# Interface replacements in an antibody Fv against TdcF

A tryptophan on a helix is the bulkiest residue of this site on the bacterial reactive intermediate deaminase TdcF. It shares the surface with loops rich in alanine, glycine and proline, and with several charged side chains.

Target sequence: MKREVVRVEPISTWLERWKAPASVVTCAGNMVFVSGLPPFDPATGEIAAGASIERQSELVMEQLKLCLVTAGASLDSVMKCNVFCTSAKHFATFNAVYARYFPKDPPTRIFVCIPEWTGPFDVEIDCIAMV

Starting Fv: VH: DVKLVESGGGLVKPGGSLKLSCAASGFTFSDYYMSWVRQTPEKRLEWVAIIRGEEENTYYSDSVKGRFTISRDNAKNTLYLQMSSLKSEDTAMYYCTRKMVGFFGFLVTGYWGQGTSVTVSS VL: DIQMTQSPASLSASVGETVTITCRASGNIRNNLAWYQQKQGKSPQLLVYNANNLEDGVPSRFSGSGSGTQYSLKINSLQPEDFGSYYCQHHNRYSSTFGGGTKLEIK

Predicted complex (target, then binder):
């Protein structure tokens, strides 16, 4: 079974600017894998590093949705999400946003607080889905 | 286009206070870290303070900690620097700046205003 | 804290020459280095970020290079509009440290 890369514009182009050795989306068989992405400002492609937790959460969830749709999947076909955040104090705000995208029968999830990572932004999510 | 316009500079005696303002336009103000950088009469550039888009996260250089307060009003797209207990070494051109994300997530000074001059003199 | 040592402090060159300005960090800064140009009476402007990435609209005669603790800004085929001061900066997570600057004078 061969790994296929799916480009998701404009996000794929923005990610290449960072020279990260990662694809935005990969597929194999009926499985879809979506990378963790920084919260890009959709107007500029810059990372909205200073934004509120609510806005960063909205940006990453909208990016996740776009990636899934481009790959022929949907939020309803997500099996697992991995959520990373800079502080446990962000949990309630993130969950309020997240719940709008998974209003019933949510996928399995882990939520991990990490005090430092590659960016000054505060929220990141990846997922695995099926088509 | 990103536009940053400083105001509030002037002449003040040692021990005095002054409040600088920076009007921002051309971007979603609350999405970005904003910072003050000053240029001394000797032309040295010195970072002063930085504030996150949410107003609760602030960081200061050691030379101004306890004397200066950075703040912002996101509804008015305005950055502030409240300066107190001013010293002659605070004499500088003060620049309002907007950050962007660099390599390894570090913040690069992507945009600069025109500056406002502060002179602390007897 | 990382200190930035910039050299030379001043430089005089003719139009058409190639010049190099260097910046040394007191420790490995992992290419977190920016270069700024400040023309007389103006605010600084970003030229290069991430050590070797040209900001949009910057002429291709400018290039940044280096790694670890040693970084350079090169200006090929110097033009009259290139005179002014140049600063390197270590862009850290929140704070930043600037080099002492280089004044470039055109003969």
């Amino acid at each position: 079974m061969k790994r296929e890369v799916v480009r998701v514009e404009p996000i794929s182009t923005w990610l290449e600017r960072w020279k990260a050795p990662a694809s935005v989306v990969t597929c194999a068989g009926n499985m879809v894998f979506v990378s963790g992405l920084p919260p890009f400002d959709p107007a500029t492609g810059e990372i909205a590093a200073g934004a509120s937790i609510e806005r960063q959460s909205e940006l990453v969830m909208e990016q996740l949705k776009l990636c899934l749709v481009t790959a022929g999947a949907s939020l309803d076909s997500v099996m697992k999400c991995n959520v990373f955040c800079t502080s446990a104090k962000h949990f309630a705000t993130f969950n309020a946003v997240y719940a709008r995208y998974f209003p019933k029968d949510p996928p399995t999830r882990i939520f991990v607080c990490i005090p430092e990572w590659t960016g000054p932004f505060d929220v990141e999510i990846d997922c695995i889905a099926m088509v | 286009d990103v536009k940053l316009v400083e105001s509030g500079g002037g002449l003040v005696k040692p021990g005095g206070s002054l409040k600088l303002s920076c009007a921002a336009s051309g971007f979603t103000f609350s999405d970005y870290y904003m910072s003050w950088v000053r240029q001394t009469p000797e032309k040295r550039l010195e970072w002063v303070a930085i504030i996150r888009g949410e107003e609760e996260n602030t960081y200061y250089s050691d030379s101004v900690k306890g004397r200066f307060t950075i703040s912002r009003d996101n509804a008015k797209n305005t950055l502030y620097l409240q300066m107190s207990s001013l010293k002659s070494e605070d004499t500088a051109m003060y620049y309002c700046t907007r950050k962007m994300v660099g390599f390894f997530g570090f913040l690069v000074t992507g945009y600069w205003g025109q500056g406002t001059s502060v002179t602390v003199s007897s | 804290d990382i200190q930035m040592t910039q050299s030379p402090a001043s430089l005089s060159a003719s139009v058409g020459e190639t010049v190099t300005i260097t910046c040394r960090a007191s420790g490995n800064i992992r290419n977190n280095l920016a270069w700024y140009q400040q023309k007389q009476g103006k605010s600084p402007q970003l030229l290069v970020y991430n050590a070797n990435n040209l900001e949009d609209g910057v002429p291709s005669r400018f290039s940044g290079s280096g790694s670890g603790t040693q970084y350079s800004l090169k200006i090929n085929s110097l033009q009259p509009e290139d005179f002014g001061s140049y600063y390197c900066q270590h862009h850290n997570r929140y704070s930043s440290t600037f080099g002492g600057g280089t004044k470039l004078e055109i003969k």

All structures and effects on binding are computed, not measured, and may be mistaken. HC and LC mark the antibody's heavy and light chains, and residues without a chain label belong to the target. Numbering is sequential along each chain. Each variant is compared with the parent sequence, the best design up to that point.

## HC Arg52Lys and HC Lys99Pro

HC Arg52Lys alters a CDR-H2 residue that rests on target Gly50, hydrogen-bonds to the Ala51 backbone and forms a salt bridge with Asp122. HC Lys99Pro changes a CDR-H3 residue with no lasting contact. Predicted binding is much stronger, and this variant becomes the parent sequence.

HC Lys52 keeps the Gly50 contact and the salt bridge but drops the hydrogen bond. HC Phe103 gains Ala20, HC Phe104 gains Pro21 and LC Tyr49 bonds to the Arg17 backbone, while HC Val101 leaves Trp18. Proline may favor a better-fitting CDR-H3 shape, though neither replacement is tested alone.

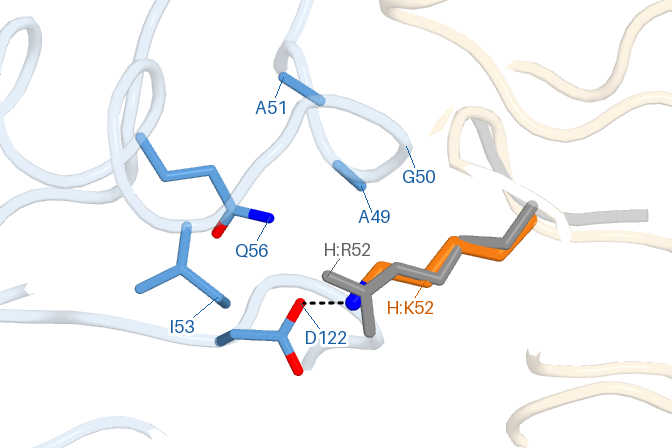
HC Arg52Lys, with the old side chain gray, the new one orange and target residues including Gly50, Ala51 and Asp122 blue. Throughout, dashed lines are the polar contacts of just the one model drawn; the description keeps to bonds found in a majority of the models.

## HC Ser30Leu and HC Tyr33Glu

In CDR-H1, HC Ser30Leu enlarges a residue that grazes Gly50 and Ala51. HC Tyr33Glu removes a ring that lies against Ala49, Gly50 and Pro120 and bonds to the Pro120 backbone. The variant is a much poorer predicted binder.

Both new residues only skim the target. HC Lys52 loses Gly50 and Asp122, which pairs with LC Arg93 instead. A carboxylate probably suits this nonpolar patch less well than a ring.

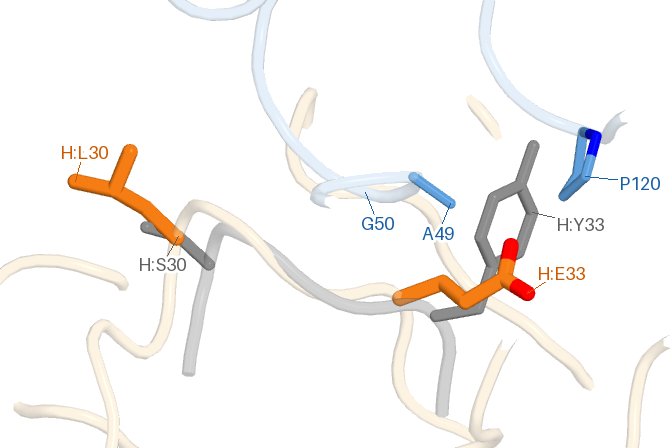
HC Tyr33Glu and HC Ser30Leu with target Ala49, Gly50 and Pro120.

## HC Asp31Lys and HC Tyr33Trp

HC Asp31Lys reverses a CDR-H1 charge that pairs with Arg55 but sits near Asp41, and HC Tyr33Trp enlarges the ring over Ala49, Gly50 and Pro120. Predicted binding is far weaker.

No reliable pose emerges, so new contacts cannot be assigned. Repulsion from Arg55 and crowding by the indole are only possibilities.

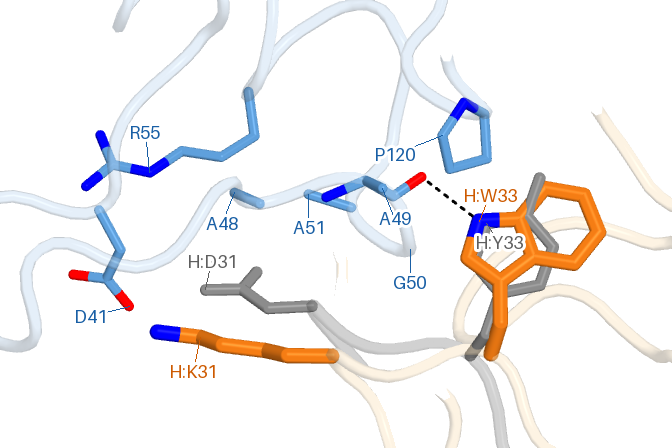
HC Asp31Lys and HC Tyr33Trp with target Asp41, Ala49, Arg55 and Pro120.

## HC Tyr33Asn, HC Arg98Leu, HC Phe104Val and LC Tyr49Glu

HC Tyr33Asn and HC Phe104Val remove rings from Ala49 and Pro21, respectively. HC Arg98Leu takes away the CDR-H3 salt bridge to Glu46, and LC Tyr49Glu alters a framework contact with Arg17 and Trp18. This variant is expected to be a much weaker binder.

Its placement on the target is uncertain, and the loss cannot be traced to any one replacement.

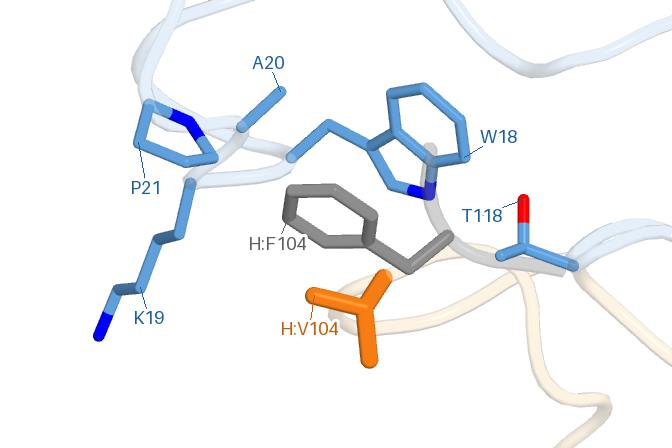
HC Phe104Val with target Trp18, Ala20, Pro21 and Thr118.

## HC Tyr33Ser, HC Glu54Leu, HC Arg98Gln and LC Arg93Tyr

HC Tyr33Ser removes the ring over Ala49, and HC Glu54Leu changes a residue touching Gly50 and Ser52. HC Arg98Gln neutralizes the partner of Glu46, while LC Arg93Tyr alters a CDR-L3 contact with Gly119 and Pro120. The result is a far poorer predicted binder.

The modelled complex is too uncertain to show why, although lost ring packing and charge pairing are plausible causes.

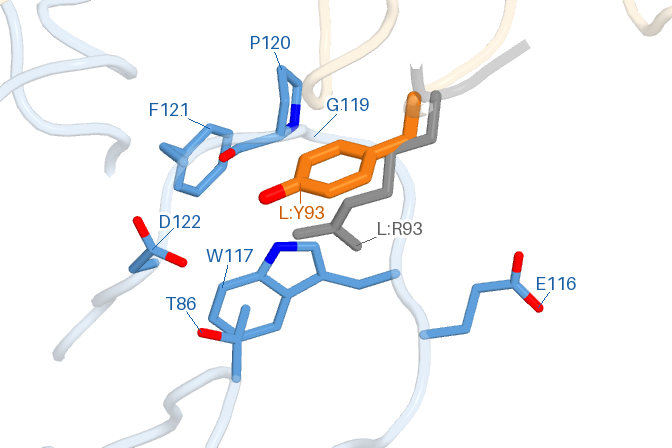
LC Arg93Tyr, overlaid on the parent's pose, with target Gly119, Pro120 and Asp122.

## HC Tyr33Trp, HC Lys52Arg and HC Pro99Glu

HC Tyr33Trp enlarges the ring on Ala49, Gly50 and Pro120, HC Lys52Arg restores the original partner of Asp122, and HC Pro99Glu changes a noncontacting residue. Predicted binding is weaker.

HC Trp33 packs against and hydrogen-bonds to Ala49 alone, and HC Arg52 keeps the salt bridge. The Pro21 and Arg17 contacts gained in the first variant disappear, suggesting that they depend on HC Lys52, HC Pro99 or both.

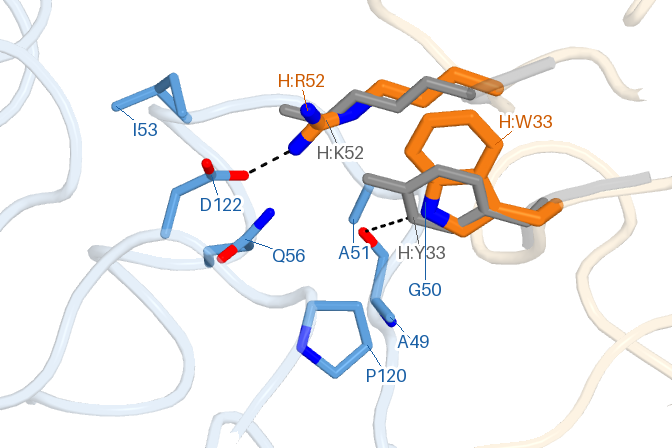
HC Lys52Arg and HC Tyr33Trp with target Ala49, Gly50, Pro120 and Asp122.

## HC Lys52His, LC Tyr49Asp and LC Arg93Phe

HC Lys52His replaces the partner of Asp122, LC Tyr49Asp shortens the residue touching Arg17 and Trp18, and LC Arg93Phe removes a hydrogen-bond donor to the Gly119 backbone. The variant is expected to be a weaker binder.

HC His52 still touches Gly50 but forms no salt bridge, LC Asp49 loses contact, and LC Phe93 merely rests on Gly119 and Pro120. HC Phe103 also leaves Ala20. The missing polar interactions probably contribute.

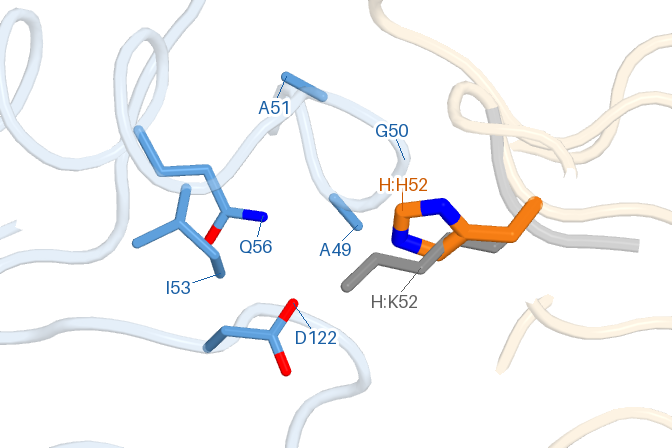
HC Lys52His with target Gly50, Ala51 and Asp122.

## HC Lys52Arg, HC Gly53Ser and HC Glu54Asp

In CDR-H2, HC Lys52Arg exchanges the cation facing Asp122. HC Gly53Ser and HC Glu54Asp alter residues whose main chains bond to Gly50, with the glutamate also touching Ser52. The combination is a poorer predicted binder.

HC Arg52 adds a bond to the Ala51 backbone, and HC Ser53 adds bonds to those of Gly50 and Ser52. However, HC Asp54 loses contact and HC Phe104 leaves Pro21. The added bonds evidently do not suffice in this setting.

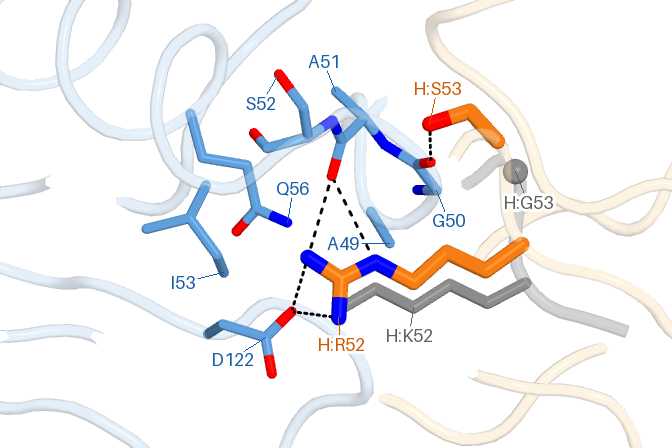
HC Lys52Arg and HC Gly53Ser with target Gly50, Ala51, Ser52 and Asp122.

## HC Lys52Arg, HC Gly53Thr, HC Glu54Asp and LC Arg93Pro

HC Lys52Arg, HC Gly53Thr and HC Glu54Asp alter the same segment along Gly50, while LC Arg93Pro removes the side chain reaching Gly119 and Pro120. Binding is predicted to be much weaker.

There is no dependable pose to inspect. A branched threonine or a rigid proline might distort its loop.

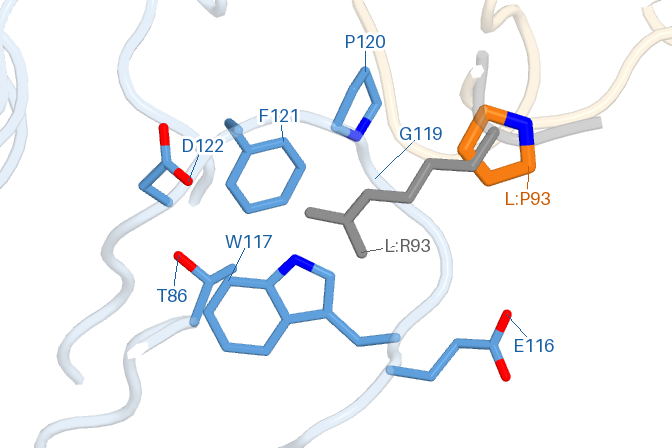
LC Arg93Pro, overlaid on the parent's pose, with target Gly119, Pro120 and Asp122.

## HC Lys52Ser, HC Gly53Leu, HC Phe104Ile and LC Asn53Trp

HC Lys52Ser removes the charge facing Asp122, and HC Gly53Leu adds bulk beside Gly50. HC Phe104Ile and LC Asn53Trp change the residues against Pro21 and Lys19, respectively. A much weaker binder is expected.

The Fv cannot be placed with confidence, leaving the cause unresolved.

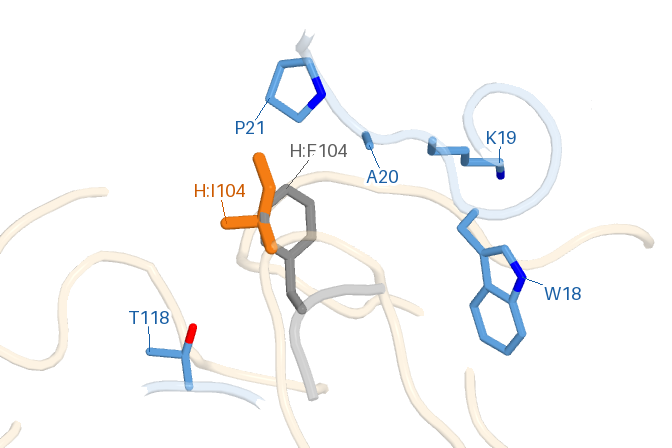
HC Phe104Ile with target Trp18, Lys19, Ala20 and Pro21.

## HC Asp31Leu, HC Phe103Leu and HC Thr109Ile

HC Asp31Leu removes the charge near Asp41 and Arg55. In CDR-H3, HC Phe103Leu trims a residue touching Leu15, Trp18, Ala20 and Pro38, and HC Thr109Ile changes one without steady contact. The variant is a better predicted binder, and all three replacements carry forward.

HC Leu31 gives up the salt bridge but packs against Asp41, Ala48, Ala51 and Arg55, keeping its main-chain bonds. HC Leu103 retains all its partners except Leu15. Relief of repulsion from Asp41 may outweigh these losses and others at Pro120 and Arg17, though that effect is not isolated.

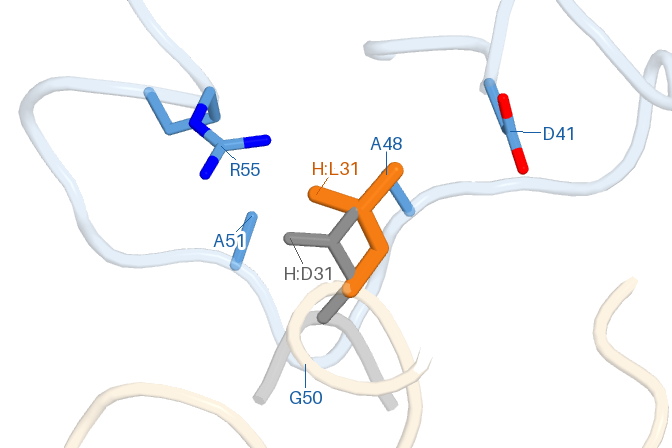
HC Asp31Leu with target Asp41, Ala48, Ala51 and Arg55.

## HC Gly53Ser, HC Glu54Asp, HC Thr58Lys and HC Val108Gly

HC Gly53Ser and HC Glu54Asp recur beside Gly50, where the parent's glutamate now also touches Ala51 and Ser52 and pairs with Arg55. HC Thr58Lys and HC Val108Gly change noncontacting residues in CDR-H2 and CDR-H3. Predicted binding is stronger, making this the new parent sequence.

HC Ser53 again bonds to the Gly50 and Ser52 backbones, while HC Asp54 loses contact. CDR-H3 appears to resettle: HC Leu103 gains a main-chain bond to Gly119, HC Phe104 meets Thr118 and HC Phe106 meets Pro120, although LC Arg93 loses its Gly119 bond. The same CDR-H2 pair fares worse alongside HC Lys52Arg in the earlier parent, so the accompanying residues probably decide the outcome.

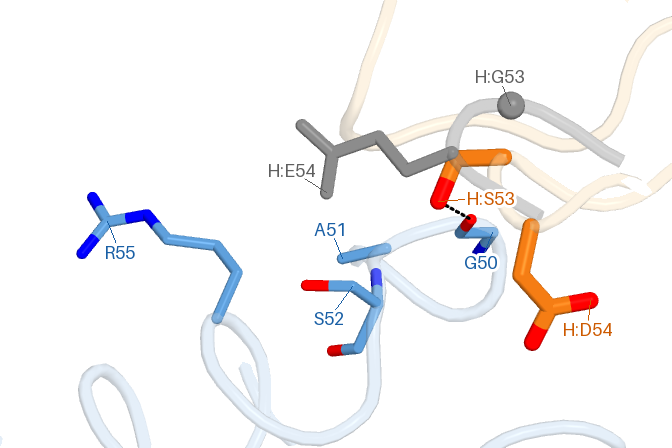
HC Glu54Asp and HC Gly53Ser with target Gly50, Ala51, Ser52 and Arg55.

## HC Val101Trp and HC Leu103His

HC Val101Trp enlarges a CDR-H3 residue nestled against Ile47, Ala49 and Pro120. HC Leu103His puts a polar ring where leucine meets Trp18, Ala20, Pro38 and Ile47. This variant is a poorer predicted binder.

HC Trp101 loses Ile47, HC His103 keeps only Ala20, and neighboring residues release Thr118 and Pro120. This nonpolar surface seems to suit compact aliphatic side chains.

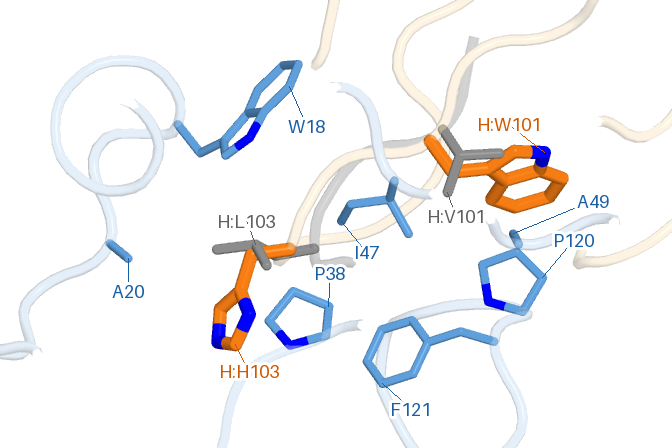
HC Leu103His and HC Val101Trp with target Trp18, Ala20, Pro38, Ile47 and Pro120.

## HC Tyr32Trp, HC Tyr33Phe and HC Leu107Arg

HC Tyr32Trp replaces a CDR-H1 residue hydrogen-bonded to Asp41 and Thr44. HC Tyr33Phe removes the hydroxyl from the ring on Ala49 and Gly50, and HC Leu107Arg adds charge beside Trp18. Predicted binding is far weaker.

HC Trp32 packs more broadly but loses the hydrogen bonds, HC Phe33 adds Pro120, and HC Arg107 still touches Trp18. The lost bonds may explain the decline, together with loosened CDR-H3 contacts at Thr118 and Gly119.

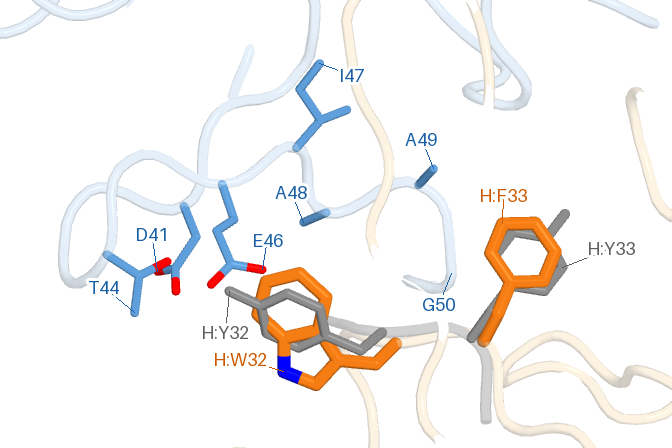
HC Tyr32Trp and HC Tyr33Phe with target Asp41, Thr44, Glu46 and Ala49.

## HC Arg98Leu and HC Tyr111Phe

HC Arg98Leu removes the salt bridge to Glu46, and HC Tyr111Phe changes a CDR-H3 residue that only brushes the same glutamate. The variant is expected to be a weaker binder.

Neither new side chain holds contact with the target. The missing charge pair is the likeliest cause, though the hydroxyl could also matter.

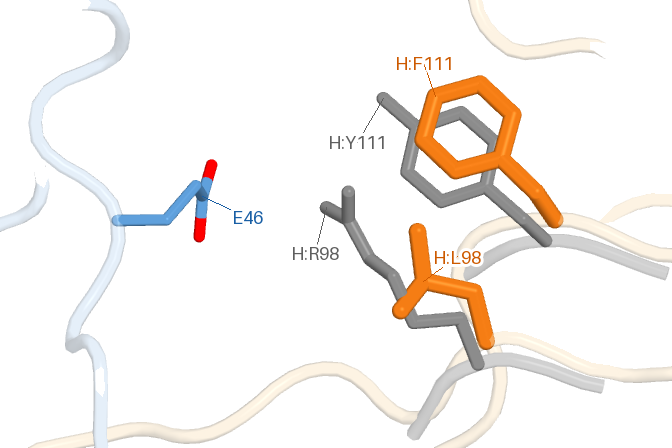
HC Arg98Leu and HC Tyr111Phe with target Glu46.

## The resulting design and the site's preferences

The best design carries HC Asp31Leu, HC Arg52Lys, HC Gly53Ser, HC Glu54Asp, HC Thr58Lys, HC Lys99Pro, HC Phe103Leu, HC Val108Gly and HC Thr109Ile, with LC unchanged. Its interface is confidently modelled, and its predicted binding is much stronger than that of the starting Fv.

Final Fv: VH: DVKLVESGGGLVKPGGSLKLSCAASGFTFSLYYMSWVRQTPEKRLEWVAIIKSDEENKYYSDSVKGRFTISRDNAKNTLYLQMSSLKSEDTAMYYCTRPMVGLFGFLGIGYWGQGTSVTVSS VL: DIQMTQSPASLSASVGETVTITCRASGNIRNNLAWYQQKQGKSPQLLVYNANNLEDGVPSRFSGSGSGTQYSLKINSLQPEDFGSYYCQHHNRYSSTFGGGTKLEIK

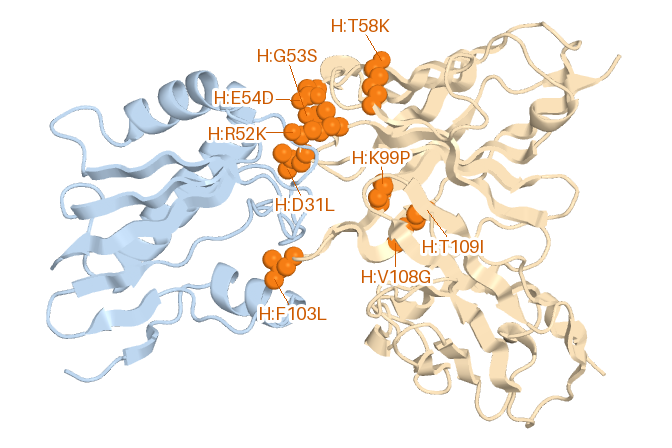
The final complex, with the target pale blue, the Fv pale orange and side chains that differ from the start as orange spheres.

The predictions favor a binder that hydrogen-bonds to the target backbone from Gly50 to Ser52, here through HC Leu31 and HC Ser53. They also favor tyrosine at HC 32 for bonding to Asp41 and Thr44, and at HC 33 for covering Ala49 and Gly50. Aliphatic residues at HC 101, 103 and 107 suit the surface formed by Trp18, Ala20, Pro38, Ile47 and Pro120, while the CDR-H3 main chain engages Thr118 and Gly119. Positive charges complete the interface, with HC Lys52 facing Asp122 and HC Arg98 facing Glu46.

Because replacements always come in groups, preferences at single positions remain inferences. With that limit, the predictions argue against removing either salt bridge, replacing the CDR-H1 tyrosines, placing lysine near Arg55, or putting bulky or polar side chains in place of the aliphatic CDR-H3 contacts.